Sequence swaps in a nanobody against TRM112

The target was multifunctional methyltransferase subunit TRM112-like protein.

Target sequence: MKLLTHNLLSSHVRGVGSRGFPLRLQATEVRICPVEFNPNFVARMIPKVEWSAFLEAADNLRLIQVPKGPVEGYEENEEFLRTMHHLLLEVEVIEGTLQCPESGRMFPISRGIPNMLLSEEETES

Starting nanobody, numbered sequentially along the chain: QLQLVESGGGLVQAGGSMRLSCAASRNIGESNMGWHRQAPGKQRELVAKILIYLTSYADSVKGRFTISRDNTKNTVYLQMNSLKVEDTAVYYCAAFDYATMKEYWGQGTQVTVSS

Here is the predicted structure of the unmutated complex.
């Protein structure tokens, strides 16, 4: 599970606000997996990032040099886009759990795939 | 288990340089590696971290200390330049292993900076 996926899953609760947001990540195995850099894709994703959830997940995984938010002119800042590309797309949770902070319900992550008994509509907020 | 062994500590004059080494018992290529230090009567503090190619430093050591790694030797280094008396501490190597999500610590090496 990529951190971008965690962020999007956490944001996906319609009409309920942020009560199940952010999903609490507990990783038991993580890998760093190279992904081809696509600056246009990363730039389009930056406005969709919920930064408080991203920062919490990054801290839980002991990641370093984590930006606190989008910098001014970020669309043309290759260093920022490469850093966010790395953090959002190249850090993969292979084994672990996601926990709803409201209900305490646990969803396993196995072989990099979160098992959410949720529809795609429930993963949008 | 991951074992970490620090070396390279000792006595150095202020303004001098010293390089610490941390040898790991197995591959550390994807581990979050770091150096911490504890001065007498103080809490242990983070000095530097390295993850892949990214590095971070405590403000008190920026521009003077450099963390690096040699994955072929399973070793992490701390190059310490322009040493100050305030840098006197026991320096600990730490690793956060992503395969197990566990933190491992070395035994520490003493660095003493004399005026």
């Amino acid at each position: 599970m990529k951190l971008l996926t965690h962020n999007l899953l956490s944001s996906h609760v319609r009409g309920v606000g942020s009560r199940g947001f952010p999903l609490r990540l507990q990783a038991t195995e993580v890998r760093i997996c190279p992904v081809e850099f696509n600056p246009n894709f990363v730039a389009r994703m930056i406005p969709k990032v919920e930064w408080s959830a991203f920062l919490e997940a990054a801290d839980n995984l002991r990641l370093i040099q984590v930006p606190k938010g989008p910098v001014e002119g970020y669309e043309e800042n290759e260093e920022f886009l490469r850093t966010m590309h790395h953090l959002l797309l190249e850090v993969e949770v292979i084994e672990g759990t996601l926990q709803c902070p409201e209900s305490g319900r646990m969803f396993p992550i196995s072989r990099g795939i979160p098992n959410m008994l949720l529809s795609e509509e429930e993963t949008e907020s | 288990q991951l074992q970490l062994v620090e070396s390279g500590g000792g006595l150095v004059q202020a303004g001098g340089s010293m390089r610490l080494s941390c040898a790991a018992s197995r591959n550390i290529g994807e581990s979050n590696m770091g150096w911490h230090r504890q001065a007498p009567g103080k809490q242990r503090e983070l000095v530097a971290k390295i993850l892949i190619y990214l590095t971070s430093y405590a403000d008190s050591v920026k521009g003077r200390f450099t963390i690096s790694r040699d994955n072929t030797k399973n070793t992490v280094y701390l190059q310490m330049n322009s040493l100050k008396v305030e840098d006197t501490a026991v320096y600990y190597c730490a690793a956060f292993d992503y395969a197990t999500m566990k933190e491992y610590w070395g035994q520490g090496t003493q660095v003493t900076v004399s005026s």

All structures and outcomes here came from computational prediction, and none was measured.

The first mutant, F96Y, left the binder's predicted hold far looser than that of the baseline, meaning the best design so far, here the starting nanobody. Binder F96, in CDR3, had rested against target R62. Tyrosine adds only a hydroxyl, yet the mutant could not be placed reliably, suggesting there was little room for a polar group at the ring's tip.

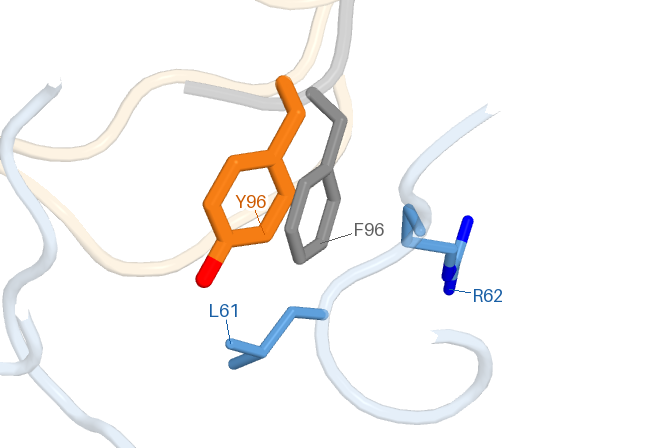
F96Y overlaid on the earlier pose near target L61 and R62, with the old side chain gray, the new one orange and target residues blue. In every panel, a dashed line is a polar contact in that particular model; only those that persist from model to model count as bonds in the text.

The modelled grip of the A99Y mutant loosened. Binder A99, also in CDR3, had only grazed target strand residues T28, E29 and V30. With tyrosine the binding position became uncertain, perhaps because the large ring crowded that strand.

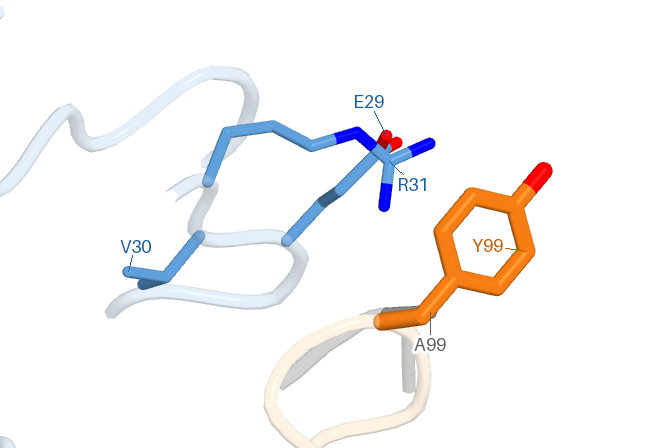
A99Y beside target E29, V30 and R31.

Together, I52A, S56D and M101R likely made a far poorer binder than the baseline. In CDR2, I52 had leaned on target I32 and S56 had brushed target I64, while M101 in CDR3 had lain across target A27, T28 and V30. No dependable complex emerged, and this mutant alone could not show which swap was responsible.

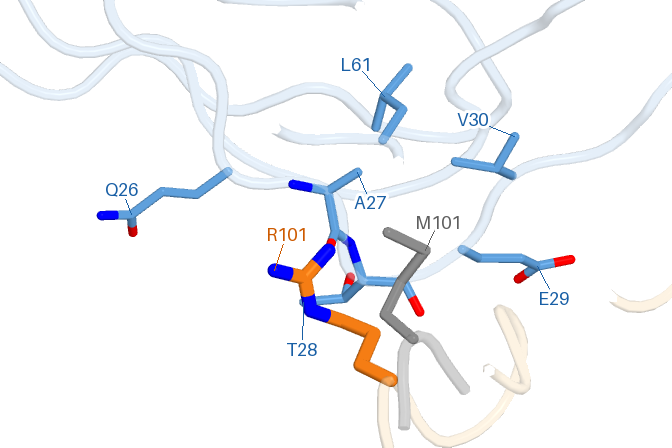
M101R overlaid on the earlier pose near target A27, T28, V30 and L61.

I52A alone left the predicted hold tighter and became the baseline. Alanine gave up isoleucine's packing against target I32, only skimming that residue and target H86. Less contact does not itself explain a gain, though the branched side chain may have been too bulky. The result also shifted suspicion for the preceding loss toward S56D or M101R.

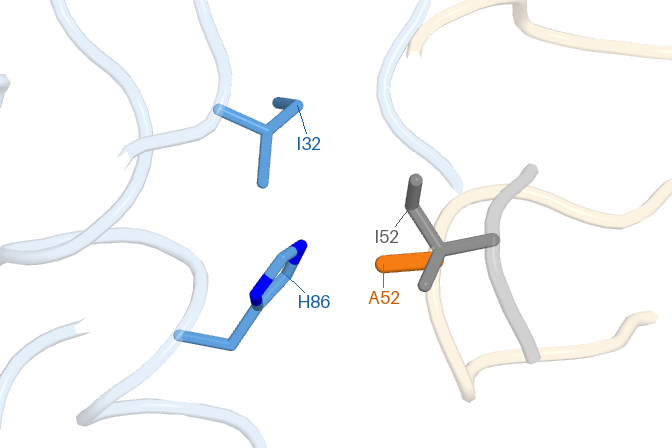
I52A beside target I32 and H86.

With Y98I and M101I, the computed grip loosened sharply. Binder Y98 had paired its backbone with that of target V30, packed against the same residue and hydrogen-bonded to the backbone of target L61. Binder M101 had covered the adjoining stretch of strand. Isoleucine branches close to the backbone and may have fitted poorly at either site, but the complex was too uncertain to tell.

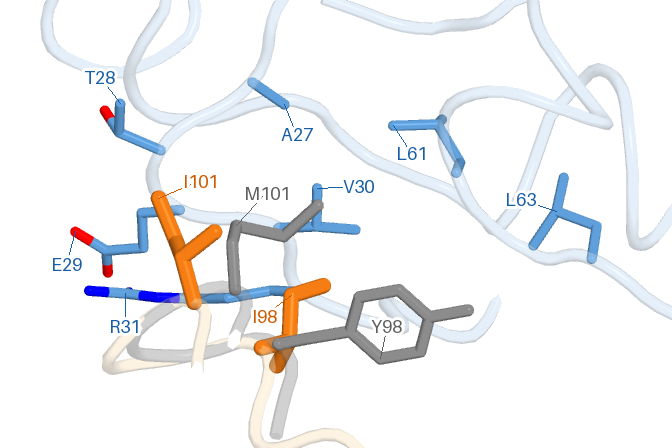
Y98I and M101I overlaid on the earlier pose near target A27, T28, V30 and L61.

N32D, in CDR1, likely gave a much poorer binder. Binder N32 had hydrogen-bonded to the backbone of target R62, and with aspartate no reliable arrangement was found. An acid near an arginine can look attractive, but a charge held against the backbone may have lost its surrounding water without gaining a suitable partner.

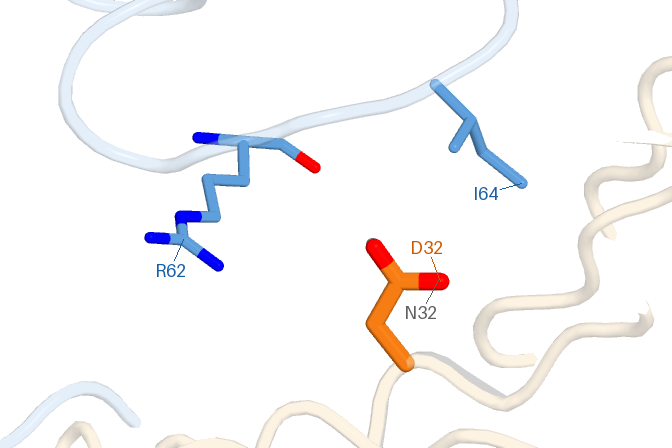
N32D beside target R62 and I64.

N32I left the modelled hold tighter and was carried forward. The binder's new isoleucine traded the hydrogen bond for packing against target R62, suggesting that nonpolar surface suited this spot better than an amide or an acid. Packing also appeared elsewhere, between binder E30 and target R31, binder L54 and target L87, and binder Y98 and target I32.

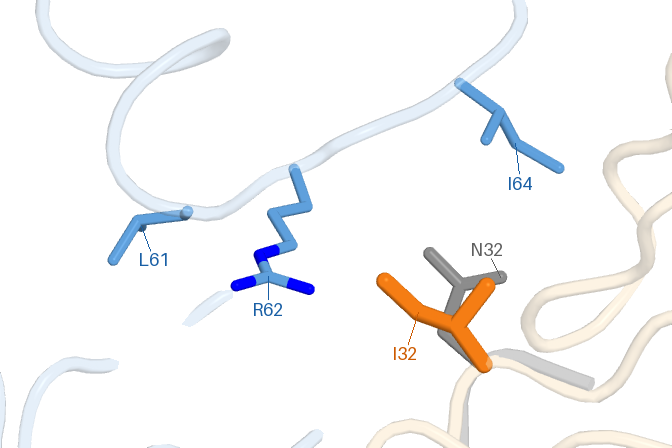
N32I beside target L61, R62 and I64.

The predicted grip of the Y98W mutant loosened greatly. Binder Y98 had by now nestled against target V30 and I32 while bonding to the backbones of target V30 and L61. Tryptophan yielded no trustworthy placement. It is aromatic too, but its broader ring and lack of a hydroxyl probably made it a poor substitute.

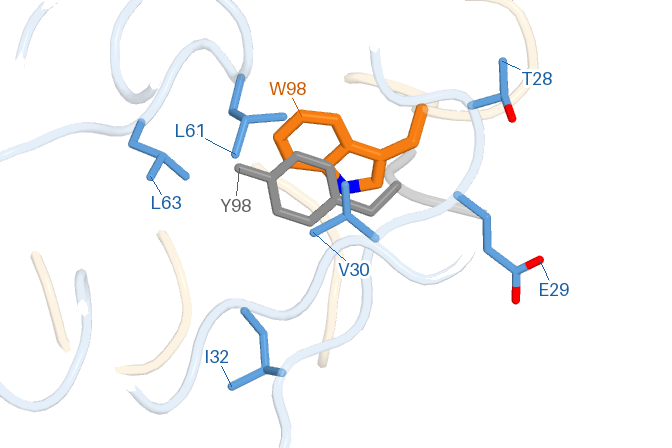
Y98W near target V30, I32, L61 and L63.

Combining A52S, T55H and Y98V likely produced a far poorer binder. The swaps affected binder A52's light contact with target I32 and H86, binder T55's backbone hydrogen bond to target Q65, and the tyrosine site by target V30. The new contacts could not be trusted. Losing the tyrosine was a plausible cause, though it was not isolated.

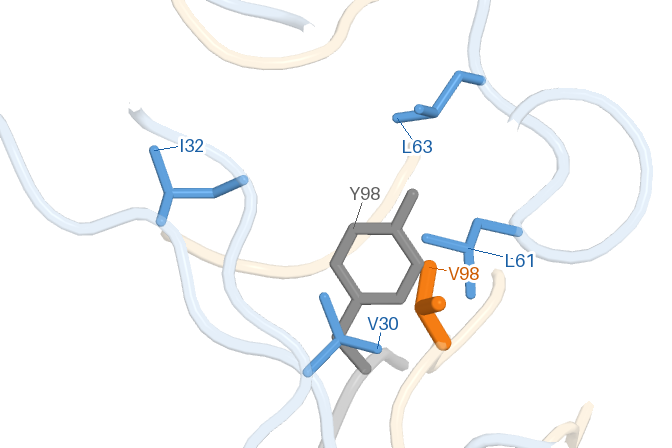
Y98V overlaid on the earlier pose near target V30, I32, L61 and L63.

E30D with S56D left the expected hold tighter, and both entered the baseline. Binder D30, in CDR1, kept glutamate's packing against target R31 and its hydrogen bond to the backbone of target I32, using a shorter side chain. Binder D56 pressed against target I64, which serine had scarcely reached, and bonded to the backbone of target Q65. Either swap could have helped. Since S56D was tolerated here, M101R became the main suspect in the earlier mutant containing both.

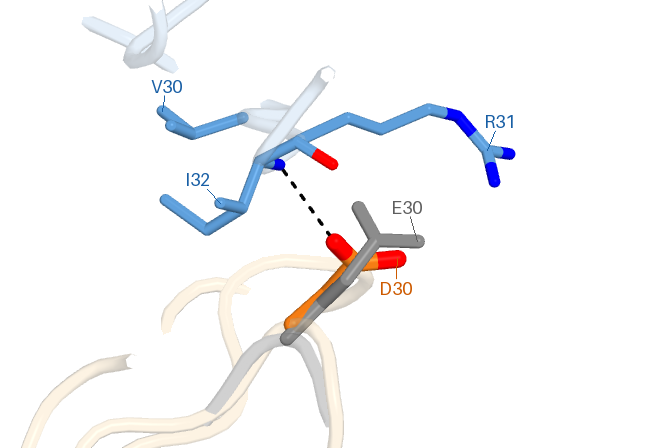
E30D beside target V30, R31 and I32.

The computed grip of the Y98S mutant loosened drastically, and its position on the target became uncertain. Serine kept a hydroxyl, but presumably could neither reach the backbone of target L61 nor replace the ring's packing against target V30 and I32. Both enlarging and shrinking this side chain had now proved costly in the predictions.

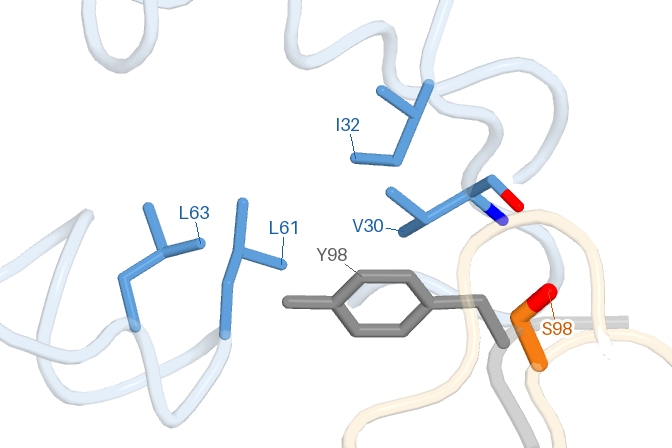
Y98S overlaid on the earlier pose near target V30, I32, L61 and L63.

Y53R, T100D and M101F together likely made a poorer binder. Binder Y53, in CDR2, had bonded to the backbone of target R82 and rested on target H86, whereas arginine merely brushed target E90. Binder D100, like threonine, hardly met target T28, and F101 added target L61 to methionine's contacts. Elsewhere, binder D30 traded its earlier contacts for packing against target I32, L51 gained target L63, and L54 lost target T83. The rearrangement could not be pinned on one swap.

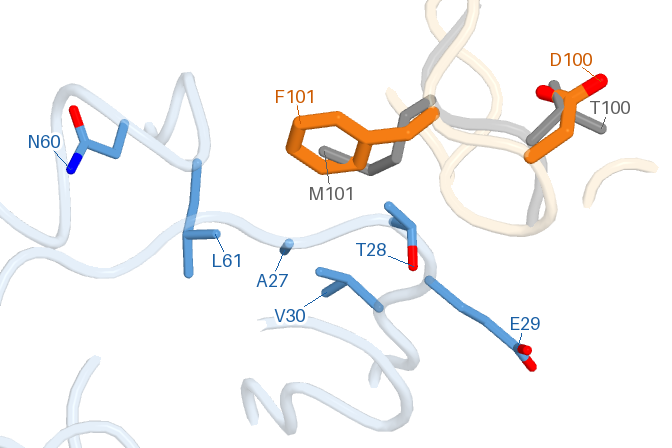
M101F and T100D near target A27, T28, V30 and L61.

G29I, D30N and A52S left the predicted hold tighter, and all three were kept. Binder I29, in CDR1, only grazed target I32, as glycine had. Binder N30 preserved aspartate's contacts with target R31 and I32, so these apparently needed no negative charge. Binder S52 settled against target H86 more fully than alanine had. That was the clearest change in contact, but the credit belonged to the set.

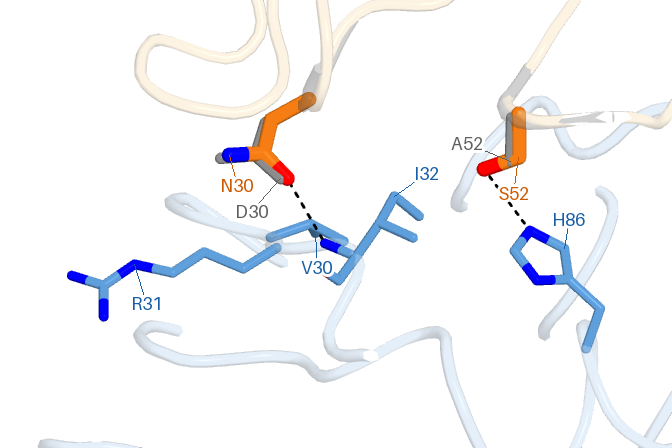
D30N and A52S near target V30, R31, I32 and H86.

The modelled grip of the Y53H mutant neither tightened nor loosened appreciably, so tyrosine stayed. Histidine still lay against target H86 but lost the hydrogen bond to the backbone of target R82, and binder L54 lost its packing with target T83. Those lost contacts apparently contributed little.

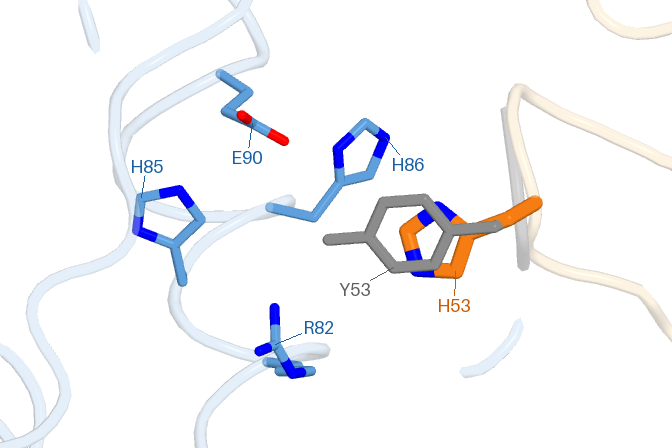
Y53H beside target R82, H85, H86 and E90.

T55K was likely on par with the baseline and was not adopted. This CDR2 residue bonded to target Q65 through its own backbone, which lysine did too, probably explaining the tolerance. Binder D56 lost its packing against target I64 at no evident cost.

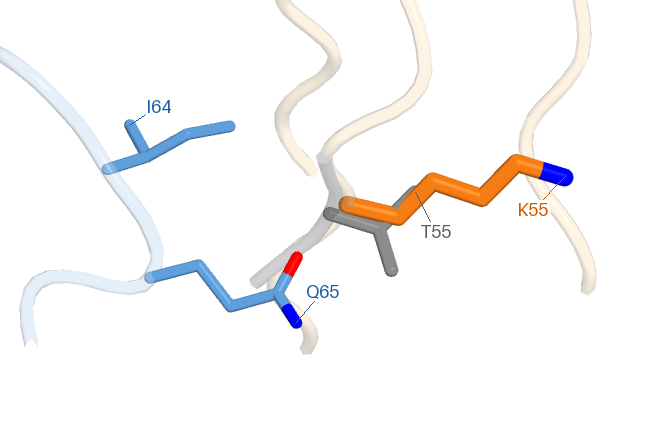
T55K beside target I64 and Q65.

D56S left the predicted hold about as it was, and aspartate remained. Returning to serine removed the packing against target I64 and Q65 and the bond to the latter's backbone, leaving only a faint touch on I64. This hinted that E30D had mattered more in the earlier pair, although the surrounding sequence had since changed.

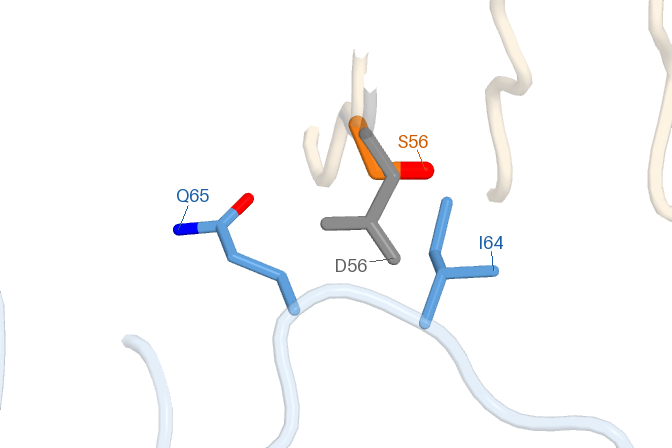
D56S beside target I64 and Q65.

With D56N, the computed grip was essentially unchanged, and the baseline stood. Asparagine retained the packing against target I64 and the bond to the backbone of target Q65, while binder S52 lost its packing with target H86. As with serine, removing the charge seemed to matter little.

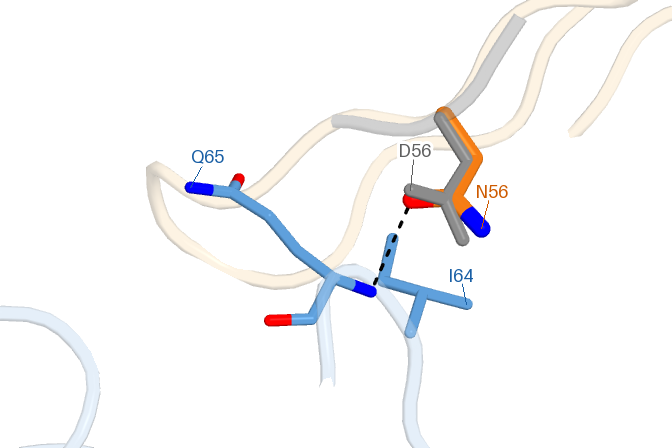
D56N beside target I64 and Q65.

Y53R alone likely matched the baseline and was not kept. Arginine lay along target R82 and H86 without tyrosine's hydrogen bond, and binder L54 lost target T83. The new packing may have offset the repulsion from the nearby positive charge of target R82. This tolerance pointed toward T100D, M101F or the combination as the source of the earlier loss, though the baselines differed.

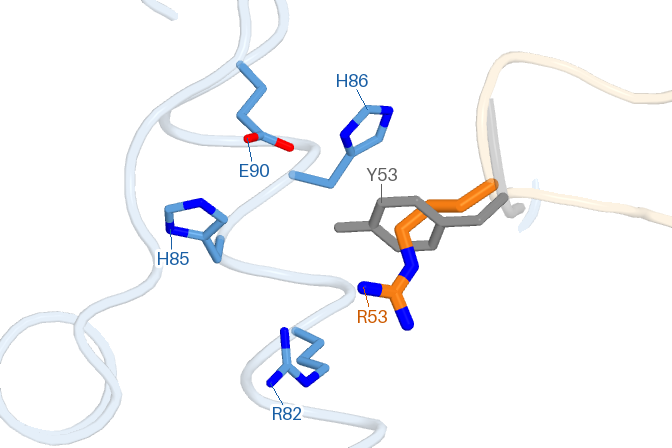
Y53R beside target R82, H85, H86 and E90.

S52M, Y53W and Y98F left the modelled hold far looser. Binder M52 reached target I32 as well as H86, while W53 stayed on target H86 but lost the bond to target R82. Binder F98 kept the backbone pairing with target V30 and packed against target V30 and I32, but had no hydroxyl for target L61. Packing also vanished between binder N30 and target R31, binder L51 and target I32, and binder L54 and target T83. Renewed bulk at 52 and the missing hydroxyl were both plausible causes, neither tested separately here.

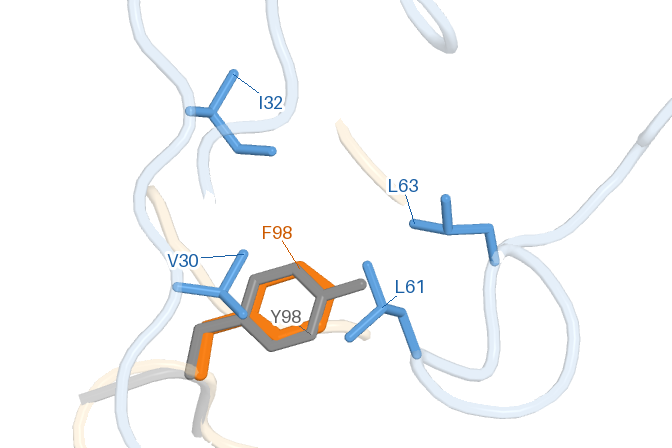
Y98F near target V30, I32, L61 and L63.

The best design overall differed from the start by G29I, E30N, N32I, I52S and S56D. It was predicted to bind far better than the starting nanobody, with a confidently modelled interface.

Final sequence: QLQLVESGGGLVQAGGSMRLSCAASRNIINSIMGWHRQAPGKQRELVAKILSYLTDYADSVKGRFTISRDNTKNTVYLQMNSLKVEDTAVYYCAAFDYATMKEYWGQGTQVTVSS

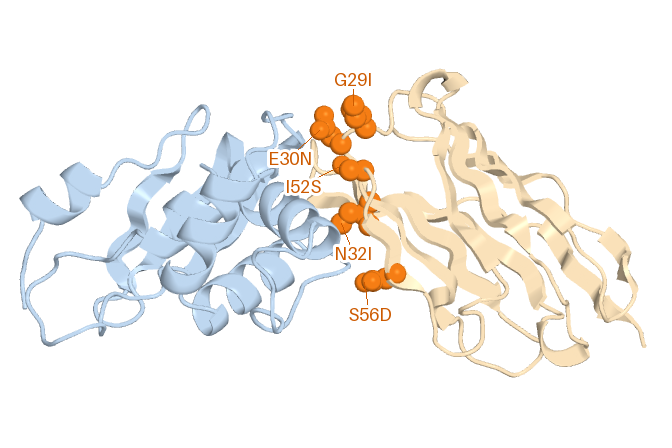
The final complex, with the target pale blue, the binder pale orange and side chains that differ from the start as orange spheres.

Against this target, the predictions favored keeping the CDR3 contacts intact. Binder position 98 called for tyrosine, pairing with the target strand at V30 and reaching the backbone of target L61. Tryptophan or serine alone was very costly, as was every combination that replaced it. Phenylalanine was preferred to tyrosine at 96, against target R62, and alanine to tyrosine at 99. Methionine at 101, over target A27, T28 and V30, was the safest choice, although its replacements were tested only alongside other swaps.

In CDR1, the predictions favored nonpolar isoleucine at binder 32, against target R62, and strongly disfavored aspartate there. Short polar residues at binder 30, beside target R31, accompanied gains. In CDR2 they favored a small residue at 52, near target H86, while the unvaried K49, L51 and L54 supplied packing around target I64. Binder positions 53, 55 and 56 tolerated the single swaps tried, making them the more forgiving places to vary. The changes to avoid were added bulk at binder 52, 96 or 99, an acid at 32, and loss of the tyrosine at 98.